# Substitutions in a minibinder against 7,8-dihydroneopterin aldolase

The binder covered a surface of *Selenomonas* 7,8-dihydroneopterin aldolase built mainly from two segments. One held a short, histidine-bearing helix flanked by aliphatic residues, and the other was a loop that mixed nonpolar side chains with a glutamate and an arginine.

Target sequence: MDRIFLRGMTFSSCHGVLAHERDIPQRFIVDAELLLDLRAAAARDDLAATVNYAEVYEIVRAVAEGTPKRLIEAVAGEIAARTLAAFPRVCAVRIAVHKPEAPMRGLFSDVGVSITRHRGK

Starting sequence of the 87-residue minibinder: MNVERIRRVAERVLAELGVREYKLGVEQLGEDLWIIVIKIGDARLILFFQDGRLRRNPQTKSPDPAINRLFRRIFRRIKIELARAAQ

Structure prediction before any mutation:
Amino acid sequence: MDRIFLRGMTFSSCHGVLAHERDIPQRFIVDAELLLDLRAAAARDDLAATVNYAEVYEIVRAVAEGTPKRLIEAVAGEIAARTLAAFPRVCAVRIAVHKPEAPMRGLFSDVGVSITRHRGK
Amino acid sequence: MNVERIRRVAERVLAELGVREYKLGVEQLGEDLWIIVIKIGDARLILFFQDGRLRRNPQTKSPDPAINRLFRRIFRRIKIELARAAQ
Repeated sequence: MDRIFLRGMTFSSCHGVLAHERDIPQRFIVDAELLLDLRAAAARDDLAATVNYAEVYEIVRAVAEGTPKRLIEAVAGEIAARTLAAFPRVCAVRIAVHKPEAPMRGLFSDVGVSITRHRGK
Repeated sequence: MNVERIRRVAERVLAELGVREYKLGVEQLGEDLWIIVIKIGDARLILFFQDGRLRRNPQTKSPDPAINRLFRRIFRRIKIELARAAQ
């Protein structure tokens, strides 16, 4: 199974459960991988046989910059759901949402979630 | 100690240091645990106050040395003022 990917999509948003997170934007980074068959697109140079990653980016942006959510799991889930709905030829998506500035005590370089959603699940 | 007293300390320190544009959040996370978030431009300073001690979240370094110097000054001044208020 082939994949289309977008990595490092960066947004300033107010997702989080803490009150200050709702008012003070922080950085969120999204990675997306779309699993599909690209053989026809590759063989025939056919735009109709693939997915336009500019359209995927706009779905991601709309959710990431949209109404703040409490959980980055919900951010990732909404992106996955919309991506599957928008592109019938995609059989699965993997969405990672990174929250490197998460307001927690400790030393870490990154924290986040990664979810996988299959069509029909 | 409470959220409003901590907020006033932070606001006073920011004013004394001439910081005109910022976003400030103060929130109690537990019985004896508060978070202080100060955003200046794209950079964030995150402080935790617990057991009468103020600590800086190390993940909040800026690539701009001037911002890091300002953050160190803010941290030091808030630490002093909160120590006085706790006594």

All structures and binding effects described here were computed, and none is an experimental observation. Each mutant was compared with the parent sequence, meaning the best design at that point.

## Q59F

Binder Gln59, in a loop, lay against target Phe108 and hydrogen-bonded to its backbone. Q59F was predicted to leave complex formation essentially unaffected. Phe59 contacted target Phe108 and Ser109 without that bond. Elsewhere, binder Ile46 met target Glu101, and binder Asn57 lost its bond to the target Met104 backbone. The added packing may have offset the lost bonds.

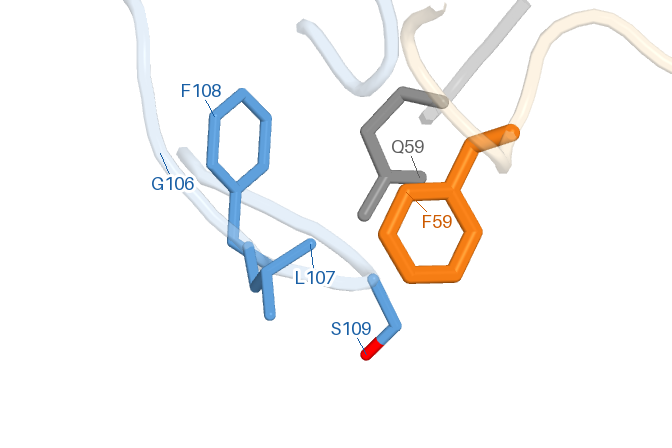
Q59F beside target Gly106 to Ser109, with the old side chain in gray, the new one in orange and target residues in blue. In every panel, a dashed line is a polar contact in that particular model; only those that persist from model to model count as bonds in the text.

## Q59H

The same glutamine beside target Phe108 was replaced by histidine. The substitution was about neutral for modelled binding. His59 kept both the packing and the backbone hydrogen bond, suggesting that its polar ring could stand in for the amide.

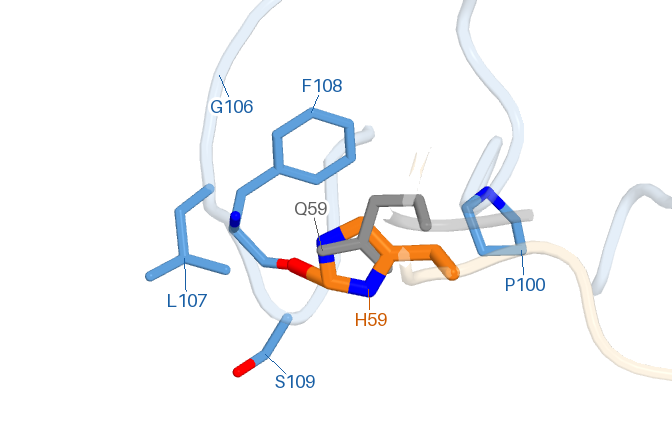
Q59H with target Pro100 and Gly106 to Ser109.

## K23I

Lys23, on the binder's first strand, rested against target Ile24. Under K23I, predicted affinity moved downward. The mutant could not be placed reliably on the target, so no contacts explained the loss. A shorter, branched side chain may lack the reach of lysine's flexible stem.

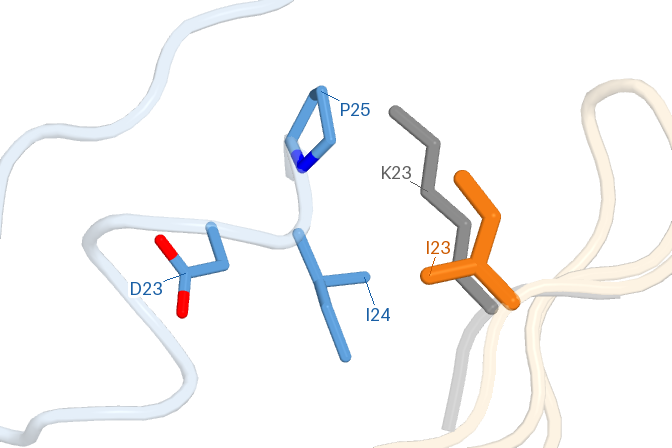
K23I with target Asp23, Ile24 and Pro25.

## F48W

Phe48, on the binder's third strand, packed against target Met104 and Arg105. In the model, F48W had little effect on complex formation. Trp48 kept both partners and also reached target Pro103, but the smaller ring apparently served just as well.

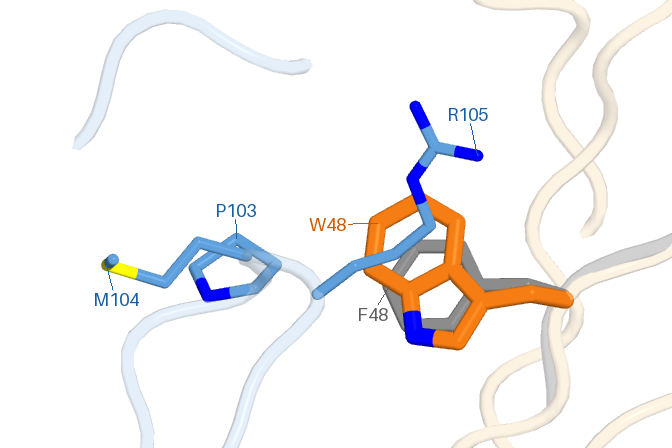
F48W with target Pro103, Met104 and Arg105.

## E27R and K39Q

Binder Glu27, on the first strand, contacted target Leu18 and Ala19 and hydrogen-bonded to the His20 side chain and the backbone of Ala19 and His20. Binder Lys39, on the second strand, touched target Ile24. Together, E27R and K39Q were strongly unfavorable for predicted binding. No dependable complex emerged, and this mutant alone could not apportion the loss.

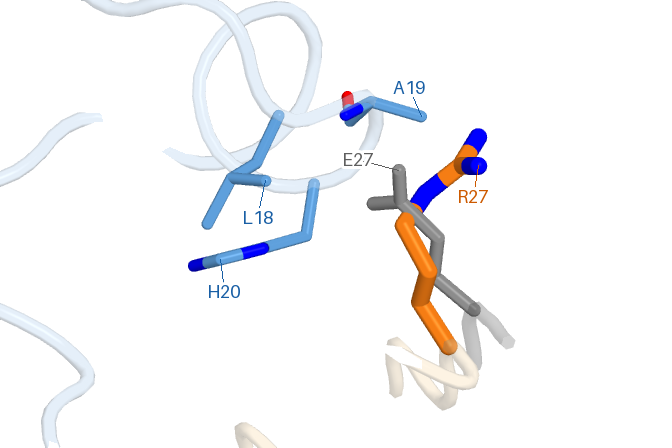
E27R from the double mutant, with target Leu18, Ala19 and His20.

## Q59R

Arginine replaced binder Gln59, the partner of target Phe108. Computed affinity hardly moved. Arg59 stayed against Phe108 and bonded to the target backbone at Pro100, Ala102 and Gly106, while binder Asn57 lost its bond to target Met104. One set of polar contacts seems to have been traded for another.

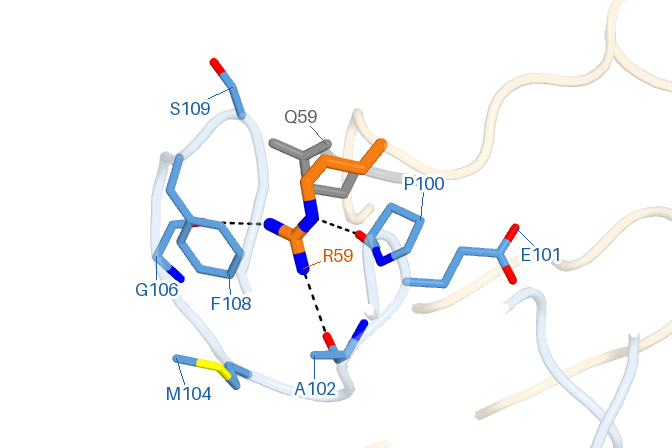
Q59R with target Pro100, Ala102, Met104, Gly106 and Phe108.

## E27R

Binder Glu27, hydrogen-bonded to target Ala19 and His20, was changed to arginine with Lys39 left intact. E27R was predicted to disfavor complex formation strongly. Its bound geometry was uncertain, but this substitution was enough for a large loss without K39Q. Backbone NH groups at the start of a helix suit a carboxylate, and arginine's side chain cannot accept their hydrogen bonds, which probably explains the result.

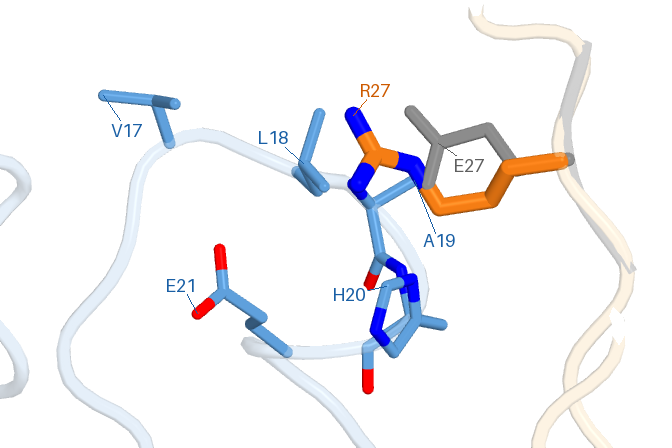
E27R laid onto the pose of the parent sequence, beside target Val17 to Glu21.

## K23V

Valine replaced binder Lys23, next to target Ile24. K23V was unfavorable for modelled binding and gave no trustworthy placement. As with isoleucine, a compact hydrophobic side chain appeared a poor replacement for lysine, though whether length or charge mattered was unresolved.

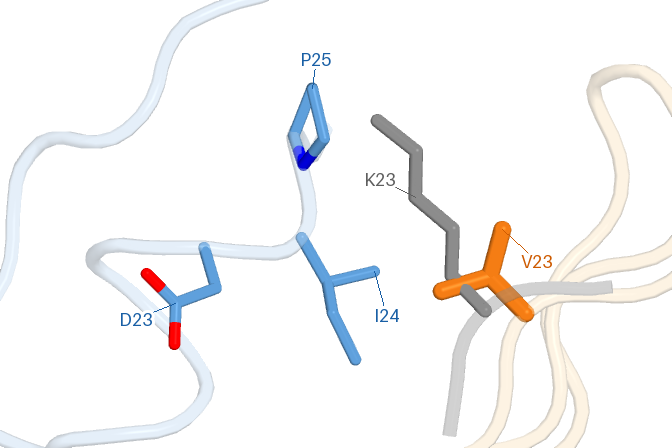
K23V with target Asp23, Ile24 and Pro25.

## N57D

Binder Asn57, in a loop, hydrogen-bonded to the backbone of target Met104. Under N57D, expected affinity fell, and the complex was poorly defined. Aspartate has nearly the same shape but lacks the amide donor, so it may have set a negative charge against a backbone carbonyl.

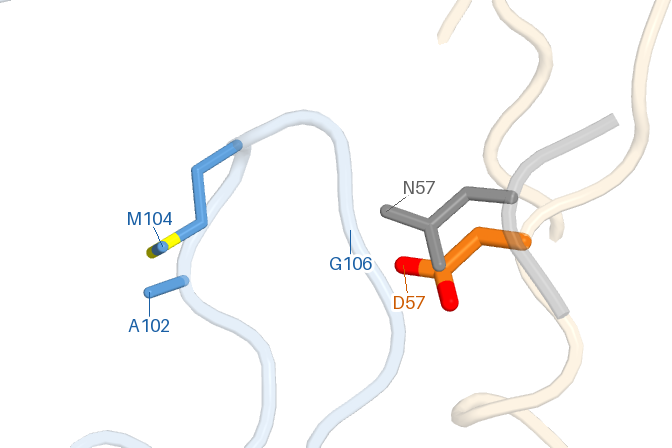
N57D with target Ala102, Met104 and Gly106.

## E27D

Binder Glu27, which engaged target Leu18, Ala19 and His20, was shortened by one methylene. E27D was predicted to favor complex formation and entered the parent sequence. Asp27 kept the hydrogen bonds and packed against target Ala19 and His20. Binder Ile46 gained contact with target Glu101, whereas binder Asn57 lost its bond to target Met104 and binder Gln59 its packing on target Phe108. The shorter acid may have made the same bonds at a lower cost in flexibility.

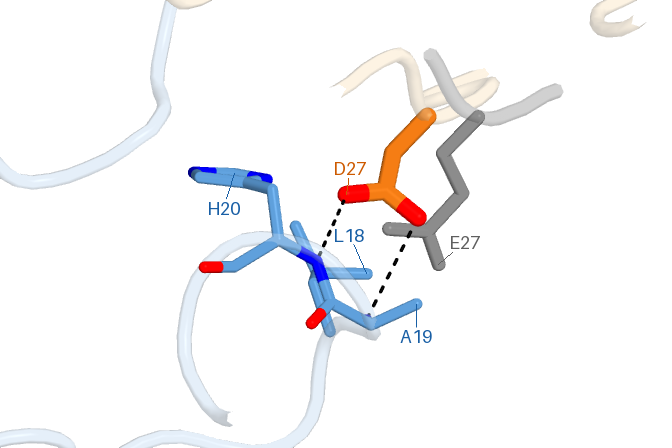
E27D with target Leu18, Ala19 and His20.

## D27M

The binder's new Asp27, bonded to target Ala19 and His20, was exchanged for methionine. D27M was highly unfavorable for computed binding. No reliable interface was obtained, but a loss with an uncharged residue suggested that the carboxylate itself mattered.

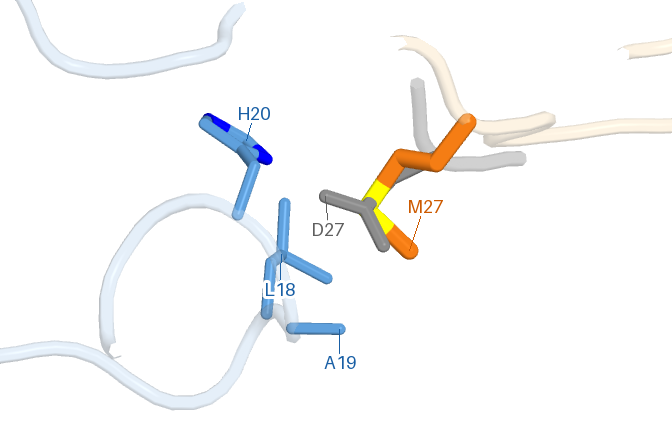
D27M with target Leu18, Ala19 and His20.

## R44M

Arg44, on the binder's third strand, bonded to the target Pro25 backbone, touched target Gln26 and Glu101, and formed a salt bridge with the latter. Under R44M, predicted affinity moved upward, and the substitution was kept. Met44 packed against target Gln26, binder Lys39 took over the bond to Pro25, and binder Phe48 reached target Pro103. The salt bridge may have been worth little, since pairing charges requires stripping away some of their water.

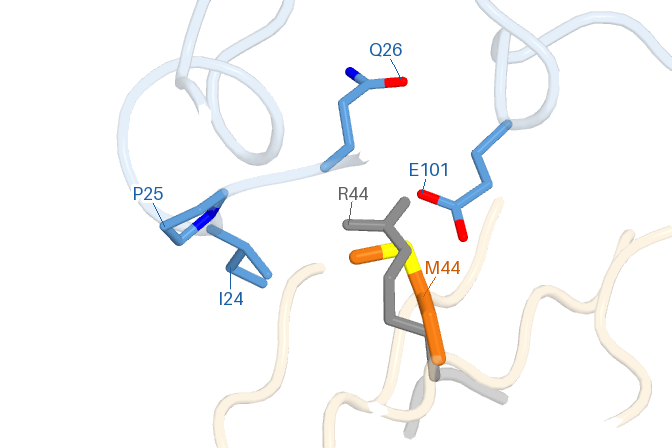
R44M with target Ile24, Pro25, Gln26 and Glu101.

## I46Q and R55Y

Binder Ile46, on the third strand, touched target Glu101, and binder Arg55, on the fourth, sat near the like charge of target Arg105. I46Q with R55Y favored complex formation in the model, and both were carried forward. Gln46 hydrogen-bonded to the Glu101 backbone, and Tyr55 lay against Arg105. The new bond and the relief of repulsion could each have helped, but neither substitution was tested alone.

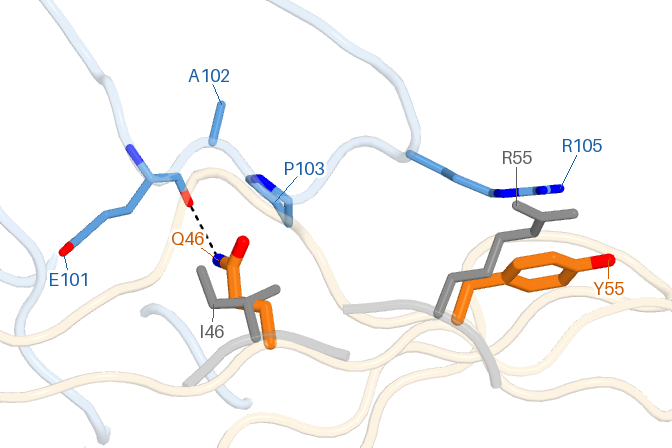
I46Q and R55Y with target Glu101, Ala102, Pro103 and Arg105.

## I35K and Q59A

Ile35, on the binder's second strand, spanned target His20 and Pro103, while binder Gln59 now both bonded to and packed against target Phe108. I35K with Q59A was very unfavorable for predicted binding, and the mutant had no well-defined position on the target. Burying a charge between the two target segments was a plausible cause, although the loss of Gln59 could have contributed.

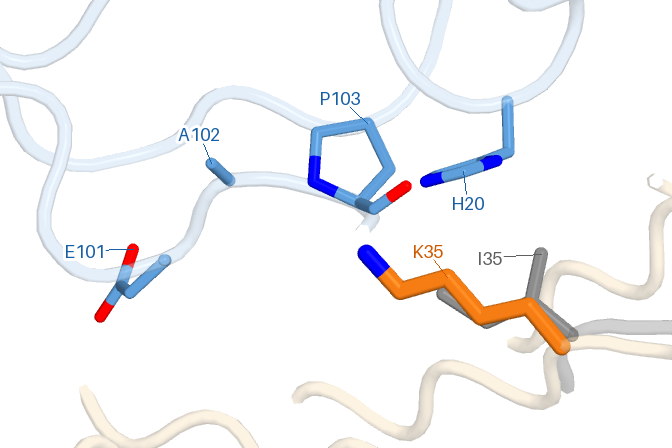
I35K with target His20, Glu101, Ala102 and Pro103.

## D27V and I35E

This mutant altered binder Asp27, bonded to target Ala19 and His20, and binder Ile35, set against target His20 and Pro103. Under D27V and I35E, computed affinity dropped steeply. The new contacts could not be assigned. Valine removed the carboxylate at the helix and glutamate put charge into a packed site, so either could have been responsible.

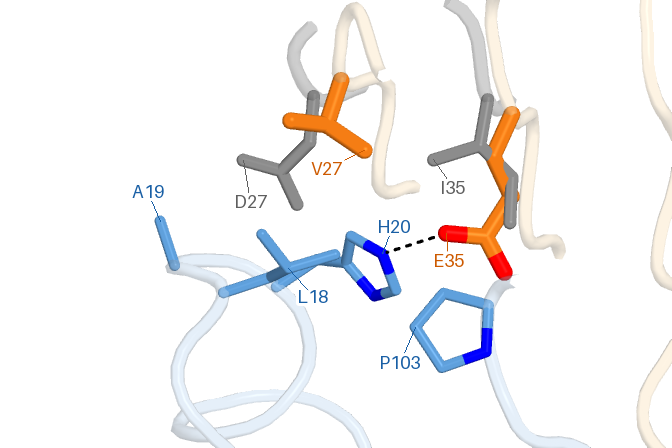
D27V and I35E with target Leu18, Ala19, His20 and Pro103.

## L33Y and T60L

Neither Leu33, on the binder's second strand, nor Thr60, in a binder loop, touched the target consistently. L33Y with T60L was expected to favor complex formation, and both joined the parent sequence. Leu60 packed against target Glu101, whereas Tyr33 only grazed target Arg105. Binder Asn57 gained bonds to the target backbone at Met104 and Gly106, and binder Gln59 also bonded to Gly106. Leu60 may have helped seat the loop, but its effect was not separated from that of Tyr33.

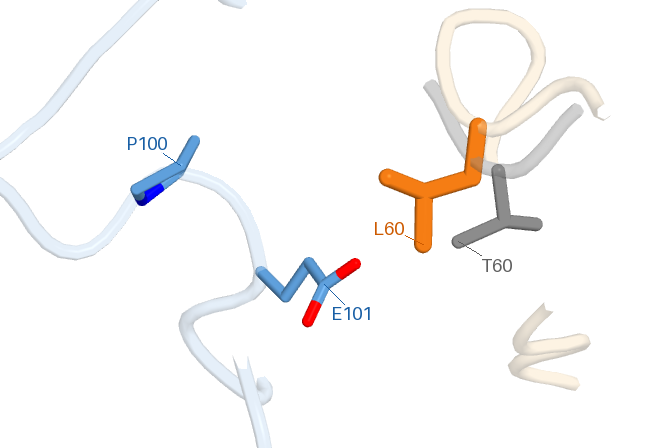
T60L with target Pro100 and Glu101.

## Q59R alongside Leu60

Binder Gln59, now bonded to the target Gly106 backbone, was again replaced by arginine. Q59R was roughly neutral for predicted binding and was not retained. Arg59 bonded to the target backbone at Pro100, Ala102, Met104 and Gly106 and touched Phe108, and binder Pro58 met target Leu107. However, binder Asn57 lost its backbone bonds and binder Asp27 its bond to target Ala19, again suggesting an even exchange.

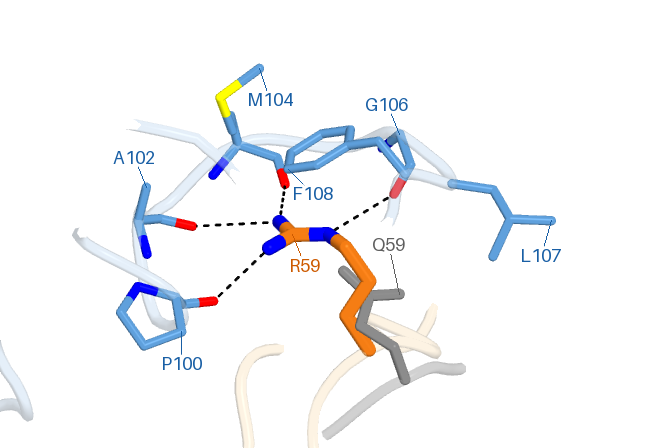
Q59R with target Pro100, Ala102, Met104 and Gly106 to Phe108.

## The design with E27D, L33Y, R44M, I46Q, R55Y and T60L

The best design carried these six substitutions. It was predicted to bind far better than the starting sequence, and its interface was modelled with confidence.

Final sequence: MNVERIRRVAERVLAELGVREYKLGVDQLGEDYWIIVIKIGDAMLQLFFQDGRLYRNPQLKSPDPAINRLFRRIFRRIKIELARAAQ

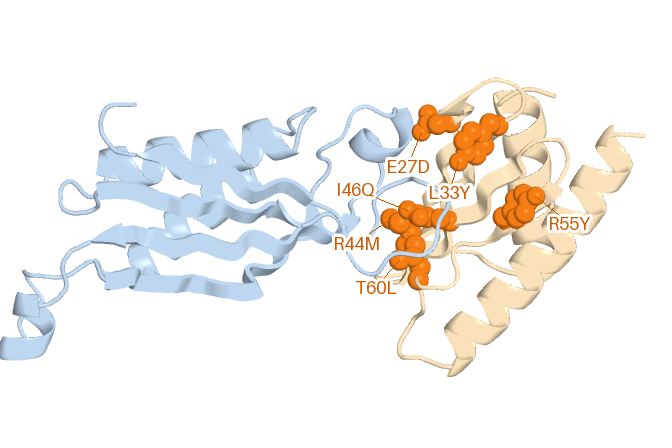
The whole final complex, with the target in pale blue, the binder in pale orange and side chains that differ from the start as orange spheres.

## What the predictions favored

At the target helix, the predictions favored a carboxylate at binder position 27, preferably aspartate, to hydrogen-bond with target Ala19 and His20. Around it, binder Leu29, Ile35 and Val37 supplied aliphatic packing, and binder Lys23 and Lys39 lay against target Ile24.

Toward the target loop, the favored side chains were uncharged. Binder Met44 and Leu60 packed against target Glu101, and aromatic rings at binder positions 48 and 55 covered target Pro103 to Arg105. The amides of binder Gln46, Asn57 and Gln59 bonded to the target backbone, and binder Gln50 to target Arg105. Positions 46, 55 and 60 were varied only in double mutants, and position 59 accepted phenylalanine, histidine or arginine without benefit, even when contacts were added.

The predictions argued against removing the acid at binder position 27, placing isoleucine or valine at 23, or placing aspartate at 57. Less certainly, because the evidence came from paired substitutions, they also disfavored either charge at 35 and a positive charge at 55 facing target Arg105.